# Substitutions in a nanobody against a NUDIX domain-containing protein

The target is a NUDIX domain-containing protein from Candidatus Jorgensenbacteria.

Target sequence: MKQFTAVRSVIFHRDKILIIRESMRYAGGTQKGKYDFPGGKIEPGEQYDDAVKREVFEETGLRVKVGKPFHVGEWRPEINGERIQIIGIFFECSLSGDSEVKLSSAHDAYKWIEPEEYKQHNITEETERAFKAYLLK

Starting nanobody, numbered sequentially: EVQLVESGGGLVQPGGSLRLSCTASGMISPDYNMGWYRQAPGNQRELAATIINDGSTLYADSVKGRFTISRDKNTVYLQMNSLKPEDTAVYYCHLRDGPSGFLSVMYWGQGTQVTVSS

Modelled complex:
Amino acid sequence: MKQFTAVRSVIFHRDKILIIRESMRYAGGTQKGKYDFPGGKIEPGEQYDDAVKREVFEETGLRVKVGKPFHVGEWRPEINGERIQIIGIFFECSLSGDSEVKLSSAHDAYKWIEPEEYKQHNITEETERAFKAYLLK
Amino acid sequence: EVQLVESGGGLVQPGGSLRLSCTASGMISPDYNMGWYRQAPGNQRELAATIINDGSTLYADSVKGRFTISRDKNTVYLQMNSLKPEDTAVYYCHLRDGPSGFLSVMYWGQGTQVTVSS
């Protein structure tokens, strides 16, 4: 079974956290219409904080400072007929620039939400676990 | 399927300038990002600069203000000014094809050597 490490970015701004929604038109999407944190896989040889900054910038246009990791999640999707194991590391992040969100084509909506109200939003199970971990720290 | 060809590397004195270019060919989706990574001997490959579809740019702190990334169609350029010995590395063009996440495909060039020494 192939294994990848992913980074997920919990971006904090004015007491709110950014969540983004996977596009309904995203071919091969496994979480269509659900909100998650910005992020993606770390490339071989890439520093983990570079991966956070790159994925956040590519998906949202935002520039961030990478803070502490606070949660580890696991996900086992089937992609192109092959089951893979993903270990996700969730980082606290803060803006180092403008707060204007510019989504990539993989995502079609975003929200800045109060962390305590996470259950009111259509989020993935792994995103829910990460919110719980964030609030307990 | 996608091929990346870099050029423009070489030997230069500290304080000098170089301009790298990278041309992408092959089947590329409408949504792709291009950029430059670099790897010094014995070190990990690190991000130098990236440019996304709308022309927005991201720079590593170590090169910000000295390097400028730009794109013309399927060619990306890296203008490197005020070069320092610590900029000595192999510079790799990269292209991320497709939407963000695990379905995107990353392509790498062969690398072009930049050497900054007196």

All structures and binding outcomes here are computed predictions, with no experimental measurement behind them.

## D54N and F102R

In the model, D54N and F102R together render the binder less sticky toward the target. In CDR2, Asp54 forms a salt bridge with target Lys102, whereas neutral Asn54 finds no lasting partner. In CDR3, Phe102 lies against the target's Phe4, Ala6, Lys41 and Ile86, but Arg102 only grazes Tyr26, Gly28 and Ile79. Either loss could be responsible, and the starting design remains the incumbent.

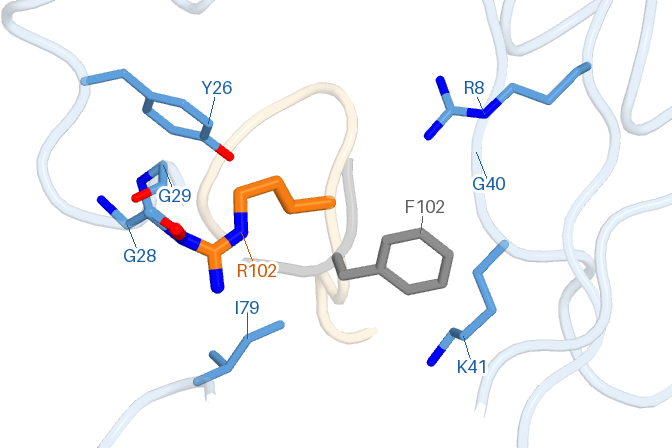
F102R near target Tyr26, Gly28, Lys41 and Ile79, with the old side chain gray, the new one orange and target residues blue. The close-ups each come from a single predicted structure, whose polar contacts are dashed; the text goes by what most predictions agree on, which may be fewer bonds.

## R96A and L103G

Introducing R96A and L103G into CDR3 sharply decreases predicted affinity. Arg96 forms salt bridges with the target's helical Glu55 and Glu58, despite the nearby positive charge of Arg54, and Leu103 touches target Gly28 and Ile79. The substitutions remove both a charge and a hydrophobic side chain. The variant cannot be placed reliably on the target and is discarded.

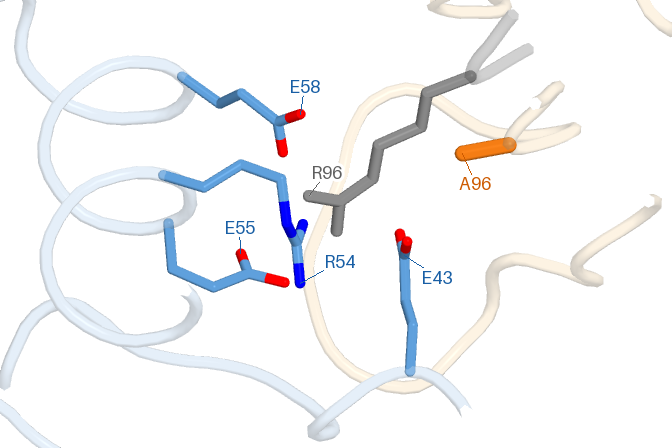
R96A beside target Glu43, Arg54, Glu55 and Glu58.

## R96L

Predicted binding by the R96L variant trails that of the incumbent by a wide margin. This step isolates binder position 96, and again no trustworthy complex emerges. Leucine offers bulk but cannot pair with the target's glutamates, which suggests that the positive charge matters. Arg96 stays.

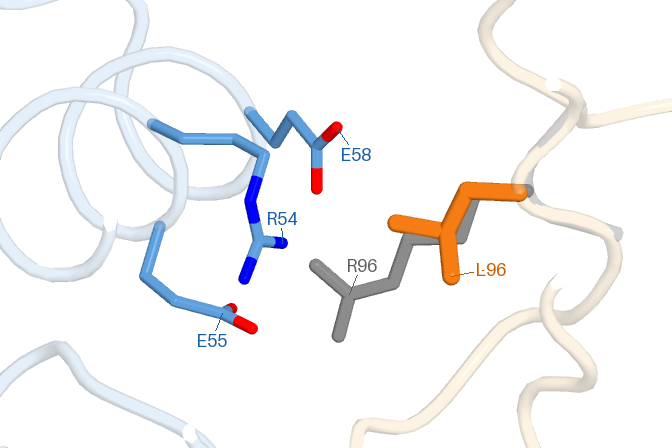
R96L, laid onto the earlier design's pose, with target Arg54, Glu55 and Glu58.

## N33Y and R96Y

N33Y and R96Y leave the nanobody a much weaker binder in the prediction. Asn33, in CDR1, only brushes target Glu58, and the variant's placement is too uncertain to assign contacts to either tyrosine. Losing the charge of Arg96 could suffice, so little is learned about Tyr33. Neither substitution is kept.

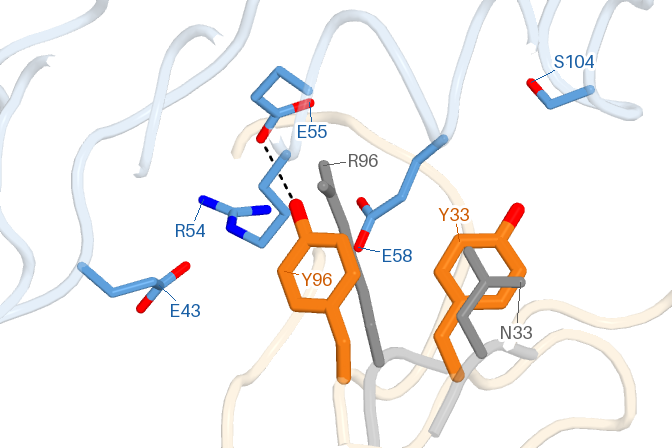
R96Y and N33Y near target Glu43, Arg54, Glu55 and Glu58.

## S100K and F102W

The binder's CDR3 is altered by S100K and F102W, and its modelled grip on the target tightens. Trp102 retains phenylalanine's contacts with target Ala6, Lys41 and Ile86, gives up Phe4, and reaches Gly40, Trp75 and Ile79. It also makes a backbone hydrogen bond to Lys41. Ser100 rests against target Glu59, whereas Lys100 only skims Tyr26 and Gly28. Nearby, binder Gly101 gains a backbone hydrogen bond to target Tyr26, and binder Leu103 leaves Gly28.

The larger ring plausibly fills the site better, although the substitutions are not tested separately. Both pass into the new incumbent.

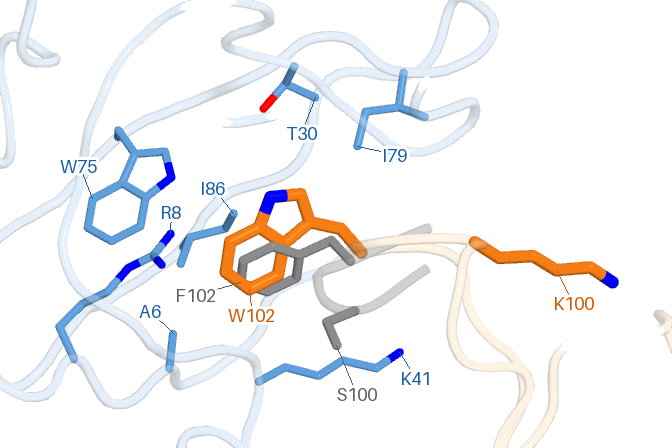
F102W and S100K with target Ala6, Lys41, Trp75, Ile79 and Ile86.

## R96K and W102I

R96K and W102I render the binder less sticky in the model. In the incumbent, Arg96 also pairs with target Glu43. Lys96 keeps the bridges to Glu55 and Glu58 but loses that one, perhaps because an amine spans fewer partners than a guanidinium group. Ile102 keeps target Lys41, Ile79 and Ile86 and touches Phe4, but loses Ala6, Gly40 and Trp75. Either change may contribute, and neither is retained.

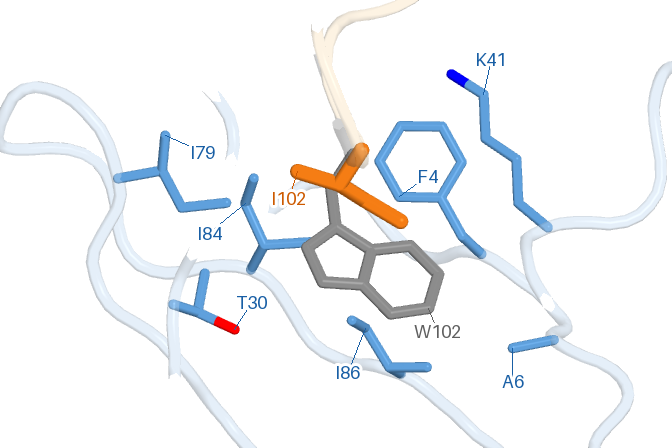
W102I among target Phe4, Ala6, Lys41, Ile79 and Ile86.

## G98S

Introducing G98S leaves predicted affinity about the same. Gly98, in CDR3, has only a glancing contact with target Tyr26, and Ser98 makes no persistent contact. Elsewhere, binder Lys64 approaches the similarly charged target Arg63, with no evident net cost. Position 98 appears peripheral, and the incumbent keeps its glycine.

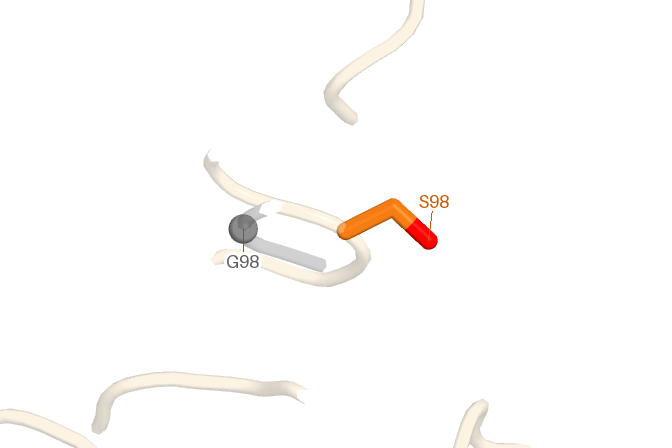
G98S, with the old binder laid onto the new pose and no target residue close enough to be drawn.

## L58V and S104W

Predicted binding by the variant carrying L58V and S104W falls far behind the incumbent's. Leu58, in CDR2, lies against target Phe57 and Arg63, while Ser104, in CDR3, makes a backbone hydrogen bond to target Lys41. Valine may be too short, or tryptophan too bulky so close to the target's strand. With no dependable complex, these explanations remain conjecture, and the pair is dropped.

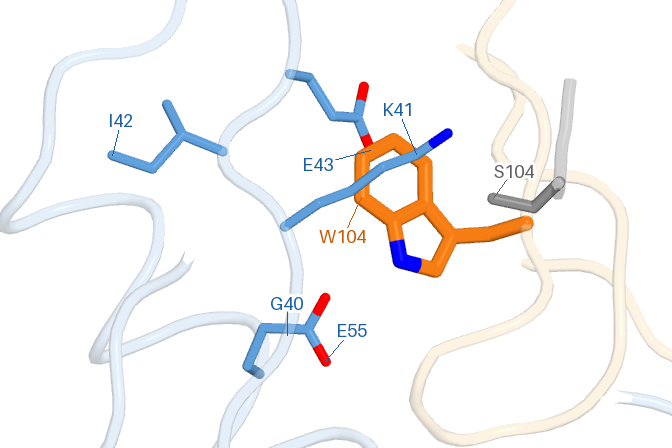
S104W, laid onto the earlier design's pose, near target Gly40, Lys41, Ile42, Glu43 and Glu55.

## N33L

N33L leaves the nanobody a roughly equal binder by prediction. In the incumbent, Asn33 hydrogen-bonds to target Glu58, whereas nonpolar Leu33 merely grazes Arg54 and Glu58. Binder Arg96 loses its bridge to target Glu55, and binder Gly101 its bond to Tyr26. Meanwhile, binder Lys100 pairs with target Glu55 and Glu59 and bonds to the backbone of Gly39. These exchanges may offset one another. Asn33 is retained.

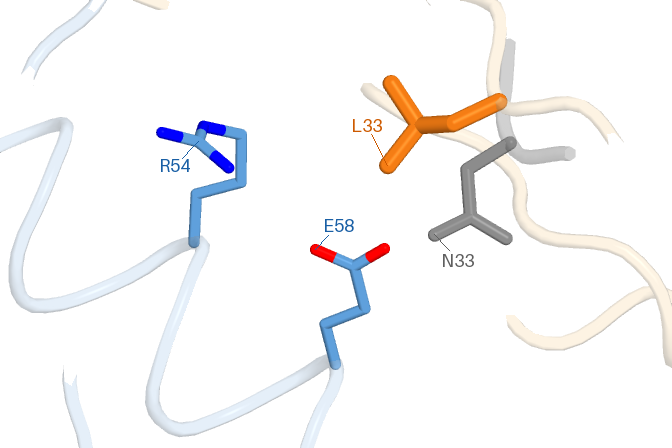
N33L beside target Arg54 and Glu58.

## T57S

The binder's CDR2 is altered by T57S, and its predicted grip tightens. Threonine and serine make the same backbone hydrogen bond to target Arg63, so the local contacts do not explain the gain. In CDR1, binder Asp31 recovers a hydrogen bond to target Ser105 seen in the starting design, possibly through a small shift in seating. Ser57 is carried forward.

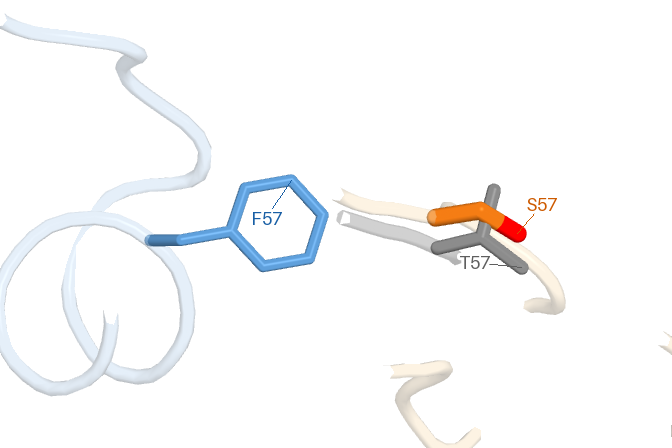
T57S near target Phe57.

## S56A and L58H

In the model, S56A and L58H render the binder far less sticky. Both CDR2 positions still touch target Phe57, but His58 lacks leucine's contacts with Lys53 and Arg63. Binder Arg96 also loses contact with target Arg54, while binder Trp102 gains Ile84. Leucine may suit the aliphatic stems of the target's basic residues better than a polar ring, although the missing Ser56 hydroxyl could also matter. The incumbent stands.

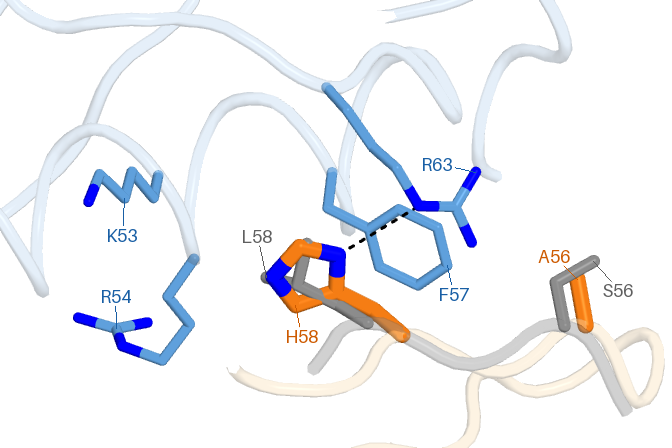
L58H and S56A with target Lys53, Arg54, Phe57 and Arg63.

## W102E and M106Y

Introducing W102E and M106Y into CDR3 greatly decreases computed affinity. Glu102 forms a salt bridge with target Arg8 and a hydrogen bond to Trp75. It keeps Ile86 and the backbone bond to Lys41, but surrenders the rest of tryptophan's packing. Met106 touches target Glu43 and Arg54, whereas Tyr106 touches Glu43 and Pro44.

Binder Lys100 gains a bridge to target Asp36 but approaches the positive Arg8. Binder Arg96 loses target Arg54, and binder Gly101 loses Tyr26. No single cause can be assigned, and the variant is set aside.

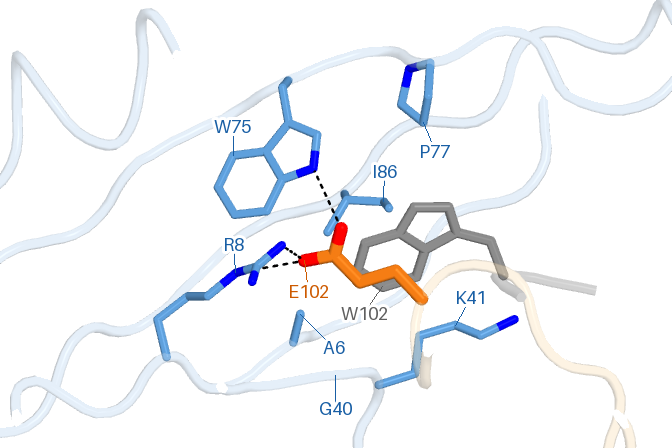
W102E among target Arg8, Lys41, Trp75 and Ile86.

## D54Q and L103I

Predicted binding by the variant with D54Q and L103I trails the incumbent's. Binder Asp54, here only marginally in contact with target Lys102, becomes a glutamine that hydrogen-bonds to the backbone of the target's Leu103. At the binder's own position 103, leucine and isoleucine both touch target Ile79. The contacts offer no clear explanation, though lost charge or altered branching could matter. Neither substitution is adopted.

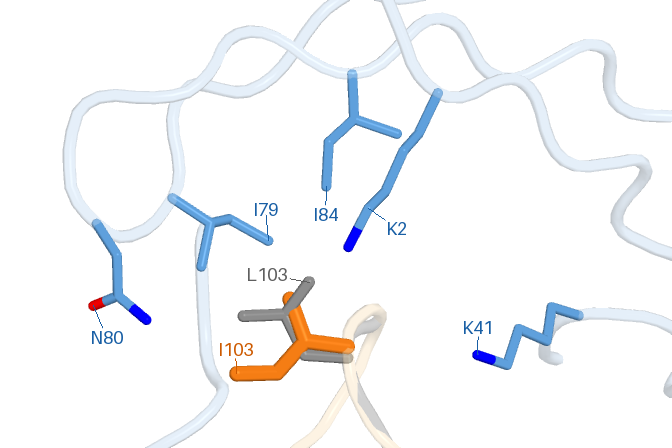
L103I near target Lys41, Ile79 and Ile84.

## W102D and M106G

W102D and M106G leave the nanobody a stronger predicted binder. Asp102 gives up most of tryptophan's packing, but forms a salt bridge with target Arg8, hydrogen-bonds to Trp75 and still touches Ile86. Gly106 scarcely reaches target Glu43, which binder His94 now contacts and hydrogen-bonds. Binder Pro99 gains target Ala106, while binder Gly101 loses its bond to Tyr26.

Glu102 makes similar contacts in a much poorer variant, so the Arg8 bridge alone cannot explain the gain. The shorter acid may fit better, or removing methionine may make room for His94. Both substitutions enter the incumbent.

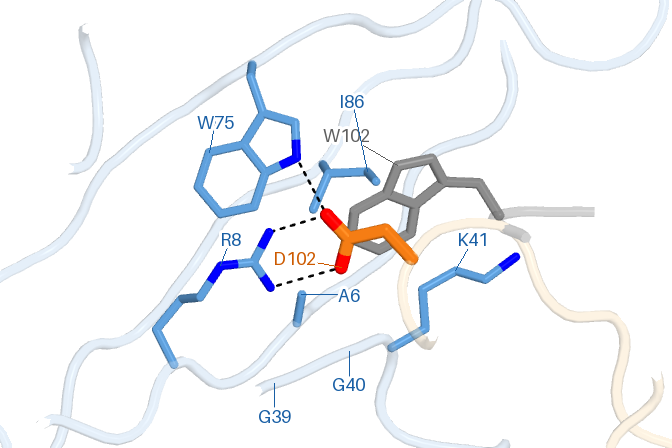
W102D among target Arg8, Lys41, Trp75 and Ile86.

## K100S and G106S

The binder is altered by K100S and G106S, and its modelled grip loosens. In the incumbent, Lys100 forms a salt bridge with target Glu22 and lies along Tyr26, Ala106 and His107. Ser100 keeps only Tyr26. Ser106 hydrogen-bonds to target Glu43, but binder His94 loses its own bond to that residue. Either the shortened side chain at 100 or competition for Glu43 could be responsible, and the incumbent is kept.

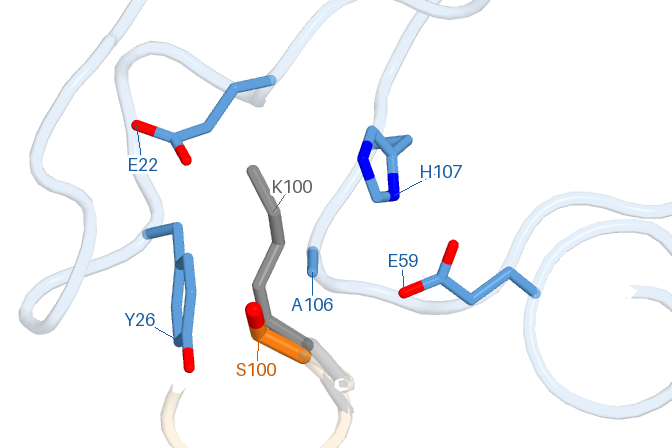
K100S with target Glu22, Tyr26, Glu59, Ala106 and His107.

## The resulting design

The best design carries T57S, S100K, F102D (by way of tryptophan) and M106G. It is predicted to bind far better than the start, with a confidently modelled interface.

Final sequence: EVQLVESGGGLVQPGGSLRLSCTASGMISPDYNMGWYRQAPGNQRELAATIINDGSSLYADSVKGRFTISRDKNTVYLQMNSLKPEDTAVYYCHLRDGPKGDLSVGYWGQGTQVTVSS

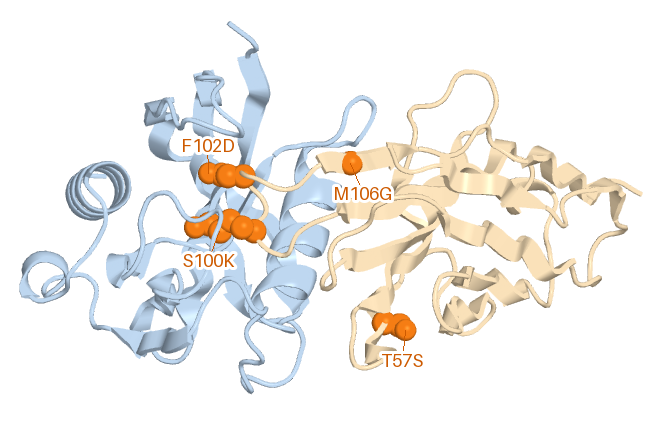
The final complex, with the target pale blue, the binder pale orange and side chains that differ from the start as orange spheres.

## What the target wants from a binder

The predictions most clearly favor arginine at binder position 96, facing target Glu43, Glu55 and Glu58. Every variant replacing it fares worse, and those with neutral replacements far worse. In CDR2, they favor Ser57 and a surface of Thr50, Ile52, Ser56 and Leu58 over target Phe57. Binder Asp54 pairs with target Lys102, while framework Tyr37, Gln44 and Leu47 meet target Glu46, Gln47 and Asp50 without being tested by substitution.

In CDR3, the favored combination is a long, positive Lys100 toward target Glu22, a short, acidic Asp102 toward Arg8 and Trp75, and Gly106, which appears to leave Glu43 accessible to binder His94. Tryptophan at 102 also serves in an improved design, so that site seems to accept either aromatic packing or a suitably placed acid. Binder Leu103 supplies hydrophobic contact with target Ile79, and the backbones of Gly101 and Ser104 bond to target Lys41.

Leu33 and Ser98 are tolerated without predicted benefit. Beyond preserving Arg96, the predictions argue for avoiding valine or histidine at binder position 58, neutral amides at 54, arginine, isoleucine or glutamate at 102, tryptophan at 104, and tyrosine or serine at 106. Each of these cautions is provisional, because the substitution is seen only alongside another.